# Nanobody mutations against a PTS EIIA type-1 domain-containing protein

The target is a PTS EIIA type-1 domain-containing protein: MFGFGKKKEKVVSVADGELIPITKVNDDVFSEKMMGDGFAVIPADNKVYSPVSGTVSTVFPTGHAIGITTDKGLEVLVHMGLDTVELNGEPFVGKVKQGQKIDKGDLLSFMDIDSVKDSGRDSVIVIVYTNMDVTREVPEISDQSTTHGDEVGEIHYN

The starting nanobody, numbered sequentially along its chain: QVQLVESGGGLVQAGGSLRLSCAASGSLEDFYGVGWYRQAPGKQRDFLAVILRSGSKNYADSVKGRFTISRDNAKNTAYLQMNSLKVEDTAVYYCAAVDAEDLKIKYWGQGTQVTVSS

Here is the predicted structure of the unmutated complex.
């Protein structure tokens, strides 16, 4: 029962590039918010950073996606590129392990965006809040330039 | 290879309720999520609801407050409770399983018909 019943969580951009609404992602599972609300960044370079502080809860076997759970219980998926699981880990050099504590803005991974694009795939990075039931309000997103660590907005917990 | 089998469809009067079941031939915990879609004649298949491995649930706006998704992992079965049914809910209802790694829909059921009469 410690803390506060009406807590907030700041969320920051994961890469240098262009911040876009999740509804603009060219993948229905994400753009229809089937997995939850969120946002996306079209990256300008290969470095991918954490959008939140918390604990790395999952590193997917091919390294294309990383799950993070905040201390307040928000579950955040960072999914790097579309259909990139098919590349068998080749574009990715992970920098975190399951169980690792991280702060927002910490480096999570490298993704070779040229390699992803050369394979005919979209390099967009998708951030999803996968347990929307704990949230009362999430940031509204409009298209804009972004630098990693820029504040995207705040999650308001129930 | 996992099979998904829907049941519980049928004819119901507007304002009524139905509960759909989706029995999987394998463990539901092997998927990232299990969900429901529907397709009315001449229309595209529409997303309705999903329950993720974490237990989190997401709904399309058109069914929020009326439909509830749940699952029983011990029975490898997902459910869709449909209340306050309307004629426009008439469709074939499909169960779908989301792959744990690529997060795409990997398996579809054969569908069950729901018909809502006025």
């Amino acid at each position: 029962m410690f803390g506060f019943g009406k807590k907030k969580e700041k969320v920051v951009s994961v890469a240098d590039g262009e911040l876009i609404p999740i509804t603009k992602v060219n993948d229905d599972v994400f753009s229809e918010k089937m997995m939850g609300d969120g946002f996306a960044v079209i990256p300008a370079d290969n470095k991918v950073y954490s959008p939140v502080s918390g604990t790395v809860s999952t590193v997917f076997p091919t390294g294309h996606a990383i799950g993070i759970t905040t201390d307040k219980g928000l579950e955040v998926l960072v999914h790097m590129g579309l259909d990139t699981v098919e590349l068998n880990g080749e574009p990715f050099v992970g920098k975190v392990k399951q169980g690792q504590k991280i702060d927002k803005g910490d480096l999570l991974s490298f993704m070779d965006i040229d390699s992803v694009k050369d394979s005919g795939r979209d390099s967009v990075i998708v951030i999803v809040y996968t347990n929307m039931d704990v949230t009362r309000e999430v940031p509204e997103i409009s298209d804009q330039s972004t630098t990693h660590g820029d504040e995207v907005g705040e999650i308001h917990y129930n | 290879q996992v099979q998904l089998v829907e049941s519980g469809g049928g004819l119901v009067q507007a304002g009524g309720s139905l509960r759909l079941s989706c029995a999987a031939s394998g463990s539901l915990e092997d998927f990232y999520g299990v969900g429901w879609y529907r397709q009315a004649p001449g229309k595209q298949r529409d997303f309705l609801a999903v329950i993720l491995r974490s237990g989190s649930k997401n709904y399309a706006d058109s069914v929020k407050g009326r439909f509830t998704i749940s699952r029983d992992n011990a029975k490898n079965t997902a459910y869709l409770q449909m209340n306050s049914l309307k004629v426009e809910d008439t469709a074939v209802y499909y169960c779908a399983a989301v792959d744990a790694e690529d997060l795409k829909i990997k398996y579809w059921g054969q569908g069950t018909q729901v018909t809502v009469s006025s």

All structures and binding effects below are model predictions, and experiments might show something different.

1. Ser54Asn, in the nanobody's CDR2, gives a predicted gain over the starting design. Serine only grazes target Glu75, whereas asparagine rests against it and forms a hydrogen bond. The longer side chain probably brings a donor within reach of the carboxylate. This candidate becomes the running best.

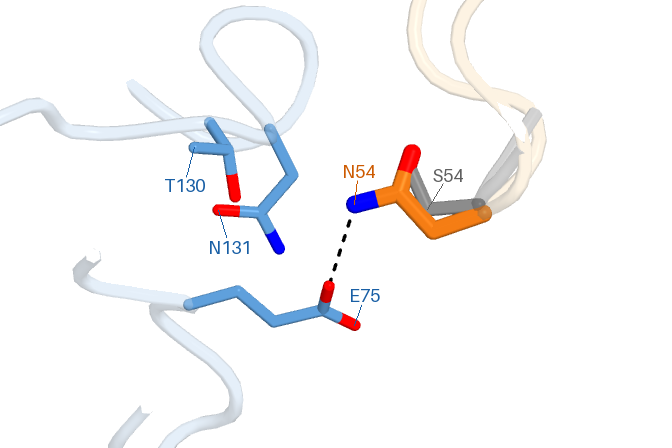
Ser54Asn beside target Glu75, Thr130 and Asn131, with the old side chain in gray, the new one in orange and target residues in blue. The close-ups each come from a single predicted structure, whose polar contacts are dashed; the discussion ignores those that don't recur across predictions.

2. With Lys57Ile and Asn58Gln together in CDR2, predicted affinity falls. The backbone of Lys57 hydrogen-bonds to target Asp133, while Ile57 has no lasting contact. Gln58 lies against target Met132 but gives up the bond from Asn58 to the backbone of target Met34, and binder Val98 leaves target Met35. The lost hydrogen bonds are a plausible cause, although neither mutation can be singled out. Both are dropped.

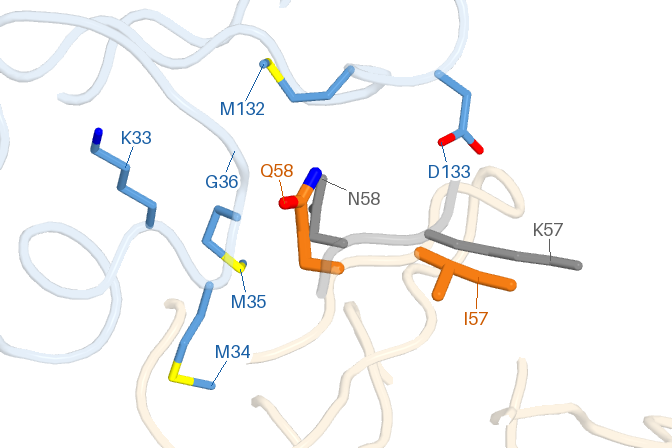
Lys57Ile and Asn58Gln near target Met34, Met35, Met132 and Asp133.

3. Leu52Ile, in CDR2, is computed to be unfavorable. Leucine touches both Met35 and Thr130 of the target, and isoleucine keeps only Met35. Since the side chains are equal in size and similarly hydrophobic, the difference likely comes from shape, with isoleucine branching closer to the backbone. Leu52 stays.

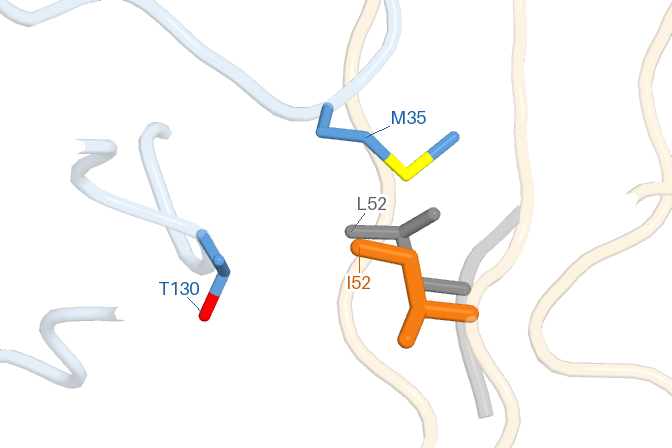
Leu52Ile with target Met35 and Thr130.

4. Predicted affinity decreases with the CDR2 mutation Ser56Ile. Serine hydrogen-bonds to the backbone of target Thr130 and sits against target Asn131. Isoleucine touches both residues but loses the bond, and binder Glu101 slips away from target Val85. Nonpolar contact appears to be a poor substitute for a hydroxyl beside this loop's backbone, and the running best is unchanged.

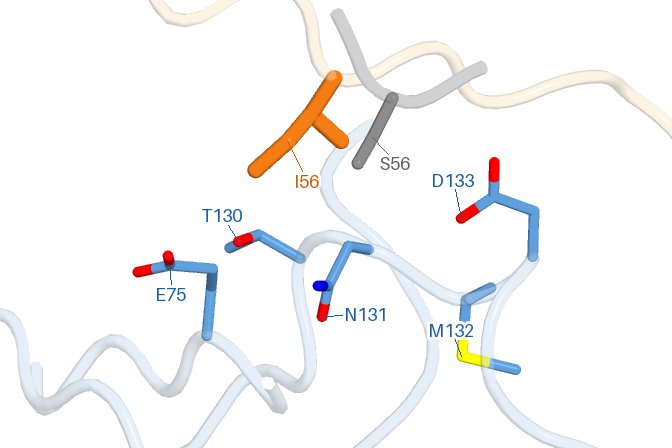
Ser56Ile beside target Glu75 and the stretch from Thr130 to Asp133.

5. Combining Asn58Arg in CDR2 with Leu103Gln in CDR3 gives a predicted loss. Arg58 lies along target Lys33 and Met34 and bonds to the backbone of Glu32 and Lys33 instead of Met34. Leu103 only skims target Val29, Phe30, Met35, Leu77 and His79, while Gln103 presses against the last three and hydrogen-bonds to target His64 and His79. Binder Val98 loses target Met35. The new contacts may not repay the missing Met34 bond, or the cost of putting an amide in partly hydrophobic surroundings. Neither mutation is kept.

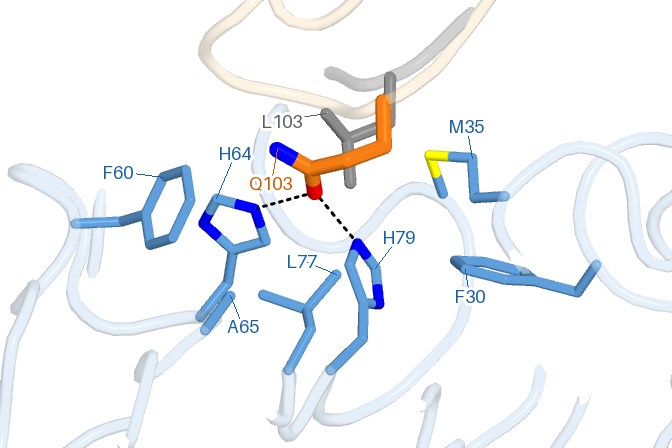
Leu103Gln among target residues including Phe30, Met35, His64, Leu77 and His79.

6. Ala100Pro, in CDR3, leaves predicted affinity about the same. Alanine and proline each make only glancing contact with target Phe60. The loop seems to tolerate proline's backbone restriction without benefiting from it, and the running best keeps Ala100.

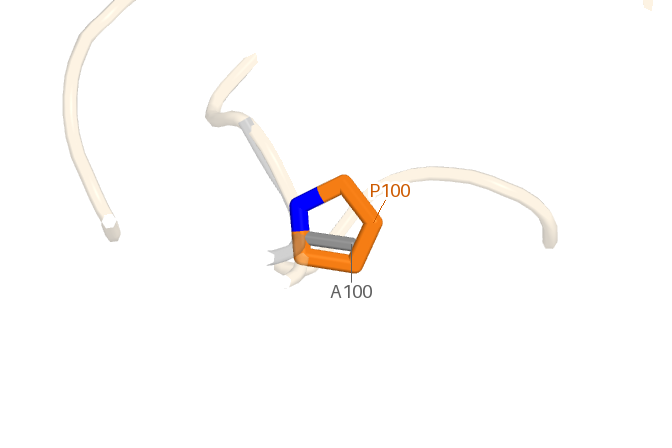
Ala100Pro, with no target residue near enough to be drawn.

7. The candidate carrying Ser56His in CDR2 shows a predicted loss and is set aside. Histidine contacts target Thr130 and Asn131, and binder Asn58 picks up target Met132, but serine's bond to the Thr130 backbone disappears. Taken with the isoleucine result, this suggests that the site suits a small hydrogen-bonding group, and that a bulky side chain fits poorly even when polar.

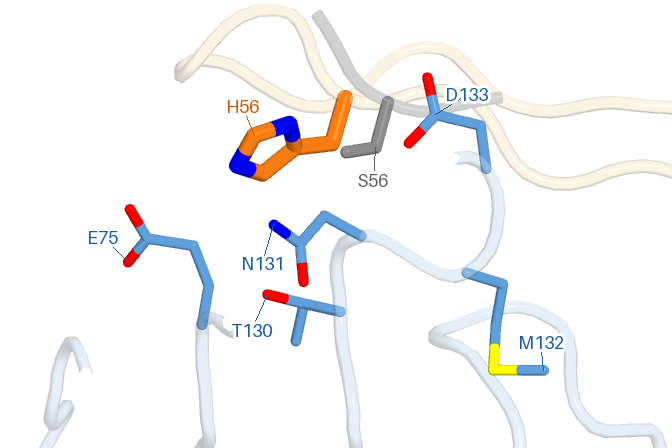
Ser56His near target Glu75, Thr130, Asn131 and Met132.

8. Predicted affinity falls with Leu52Ser in CDR2. Serine holds neither of leucine's contacts with target Met35 and Thr130, and binder Val98 also parts from Met35. A short polar side chain probably leaves the methionine less well covered. Leucine is retained.

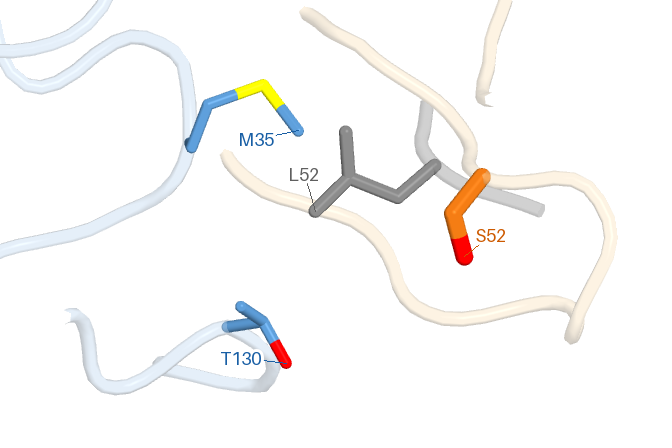
Leu52Ser with target Met35 and Thr130.

9. Ala100Leu and Leu103Val, both in CDR3, are together computed to be roughly neutral. Leu100 merely brushes target Phe60, as alanine does. Val103 settles against target Phe30 and Met35 in place of leucine's looser contacts. Elsewhere, binder Lys104 adds packing against target Asp83, while binder Val98 loses target Met35. These changes may offset one another, and the running best stays as it is.

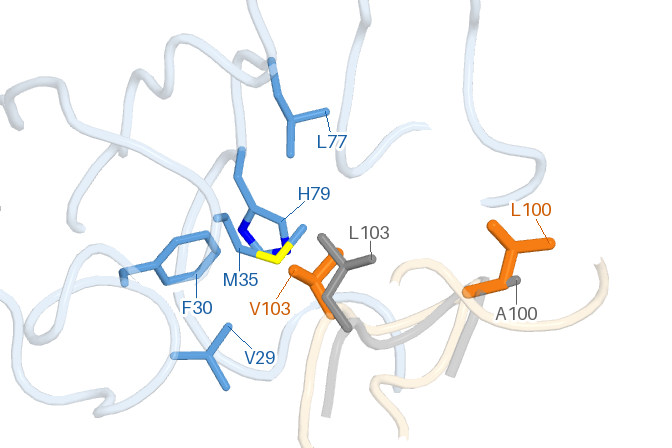
Ala100Leu and Leu103Val with target Val29, Phe30, Met35, Leu77 and His79.

10. Leu52Val in CDR2, paired with Lys104Thr in CDR3, produces a large predicted loss. Lys104 forms salt bridges with target Asp27 and Asp83, whereas the short, neutral threonine finds no stable partner. Val52 loses target Met35 and hardly reaches Thr130. Binder Asn58 shifts its bonding from the backbone of target Met34 to that of Met35 and Thr130. Binder Val98 and Glu101 lose target Met35 and Val85 respectively, while binder Tyr32 gains target Phe60. Removing the charge pairing probably matters, but other mutations at position 52 are unfavorable alone, so the cost may be shared. Both mutations are discarded.

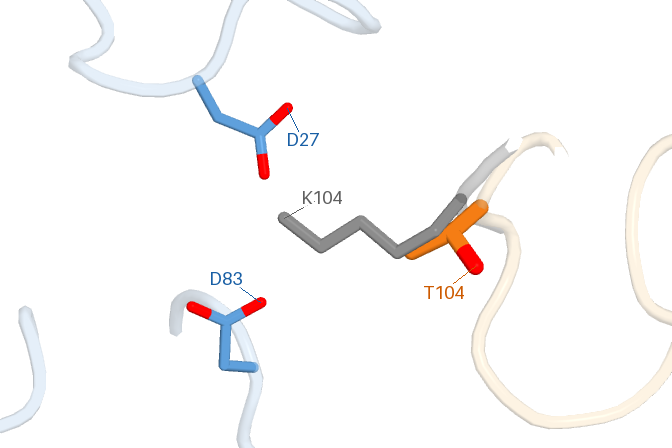
Lys104Thr with target Asp27 and Asp83.

11. Asn58Ser, in CDR2, is computed to be unfavorable. The hydrogen bond to the backbone of target Met34 gives way to faint contacts with target Lys33, Met34 and Gly36. Glutamine and arginine also lose this bond in their paired candidates, which suggests that asparagine has the length and geometry to make it. Asn58 remains.

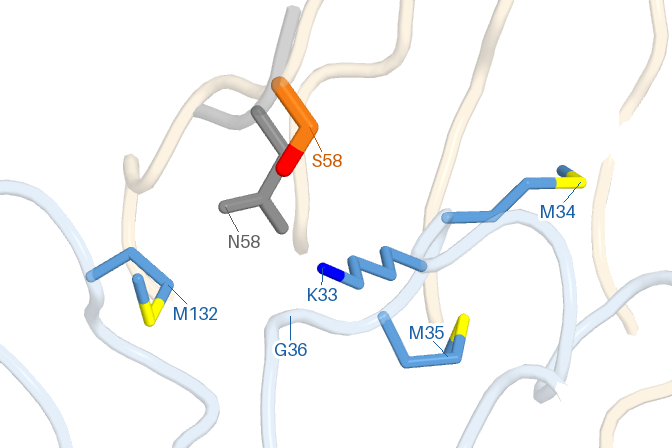
Asn58Ser beside target Lys33, Met34, Met35, Gly36 and Met132.

12. Predicted affinity rises with Ile105Leu in CDR3. Isoleucine has no persistent contact with the target, but leucine nestles against its Val29 and Met34. Moving the branch outward probably lets the side chain meet this hydrophobic patch. Binder Asn58 and Leu103 gain packing against target Met34 and Phe60 respectively. Binder Val98 and Glu101 lose target Met35 and Val85, so those same losses are doubtful explanations for earlier outcomes. The running best now carries Asn54 and Leu105.

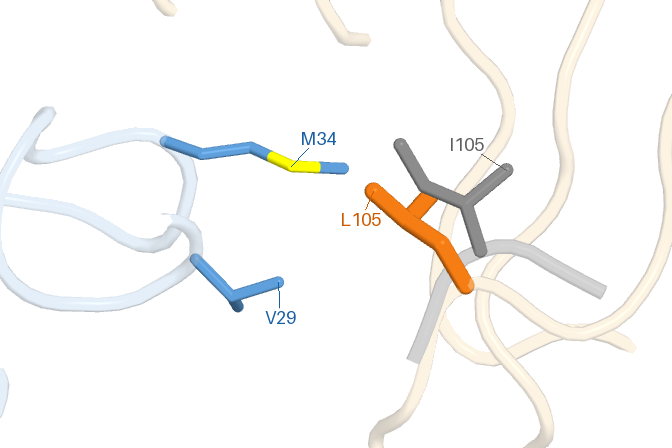
Ile105Leu with target Val29 and Met34.

13. Tyr32Arg in CDR1 and Glu101Ile in CDR3 together bring a predicted gain. Arg32 lies against target Met35, as tyrosine does. In the running best, Glu101 only grazes target Phe60, His64 and Val85, whereas Ile101 rests on target Pro61 and hydrogen-bonds through its own backbone to His64. Binder Leu52, Ser56 and Leu103 lose their packing against target Thr130, Asn131 and Phe60 respectively. A nonpolar side chain may suit the proline ring, and the more positive net charge may suit the site's acidic residues, but the effects of the mutations cannot be separated. Both join the running best.

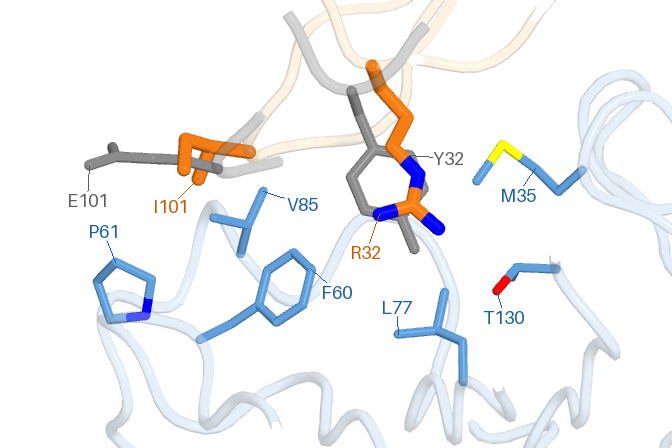
Tyr32Arg and Glu101Ile among target residues including Met35, Phe60, Pro61 and Val85.

14. With Leu52Met in CDR2, predicted affinity decreases. Both side chains contact target Met35, so the contacts do not explain the difference. Leucine's particular shape may fit better than the more flexible methionine, and Leu52 is kept.

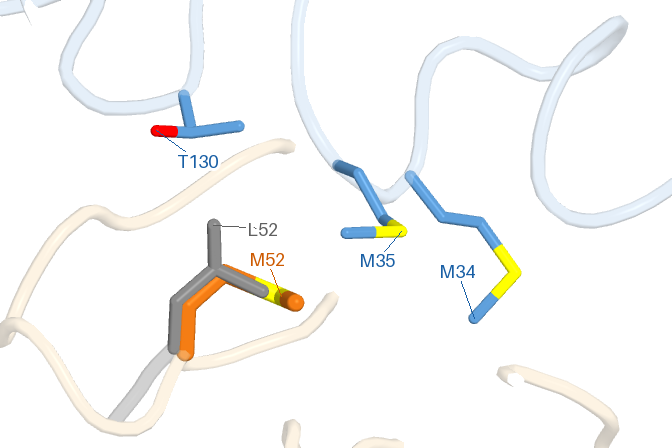
Leu52Met near target Met34, Met35 and Thr130.

15. Asn54Ser in CDR2 and Leu105Ile in CDR3 restore the starting residues at those positions and give a predicted loss. Ser54 lacks asparagine's hydrogen bonds to target Glu75 and the Thr130 backbone, and Ile105 lets go of target Val29 and Met34. Binder Leu52, Ser56 and Val98 gain contact with target Thr130, Asn131 and Met34 respectively, apparently without making up the difference. The result agrees with candidates 1 and 12, and Asn54 and Leu105 stay.

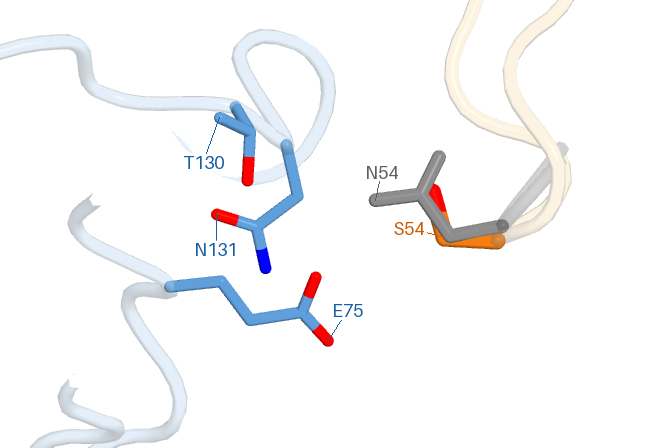
Asn54Ser beside target Glu75, Thr130 and Asn131.

The best design overall is candidate 13, which carries Tyr32Arg, Ser54Asn, Glu101Ile and Ile105Leu. It shows a large predicted gain over the start, and its interface is modelled with confidence.

Its sequence: QVQLVESGGGLVQAGGSLRLSCAASGSLEDFRGVGWYRQAPGKQRDFLAVILRNGSKNYADSVKGRFTISRDNAKNTAYLQMNSLKVEDTAVYYCAAVDAIDLKLKYWGQGTQVTVSS

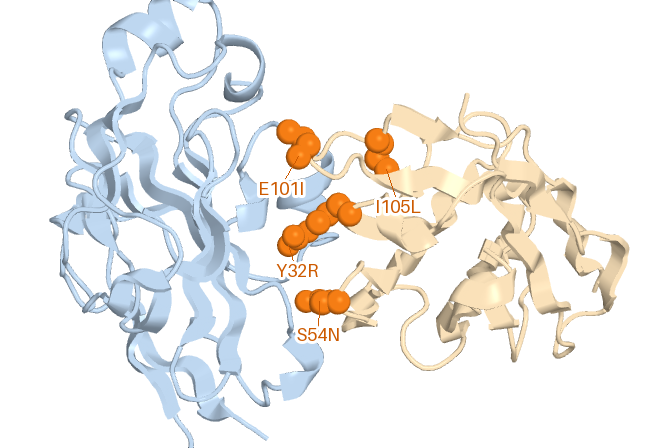
The whole final complex, with the target in pale blue, the binder in pale orange and side chains that differ from the start as orange spheres.

The predictions favor a binder that surrounds the target's Met34 and Met35 with mostly hydrophobic side chains. Framework Tyr37 and Phe47 join binder Val50 and Leu105 around Met34, while binder Arg32, Leu52 and Leu103 meet Met35. Shape appears to count as much as hydrophobicity, since leucine is preferred to isoleucine at both 52 and 105. Binder Ile101, against target Pro61, is favored in combination with Arg32, and position 100 seems tolerant of change.

Around this core, the predictions favor compact polar side chains in CDR2: Asn54 for target Glu75 and the Thr130 backbone, Ser56 for the nearby target backbone (Met132 in the final design), and Asn58 for the backbone of target Met34. They also support keeping a positive charge at binder position 104, facing target Asp27 and Asp83, though that evidence comes from a paired mutation. The changes to avoid are replacing Leu52, adding bulk at 56, lengthening or shortening Asn58, and probably neutralizing Lys104.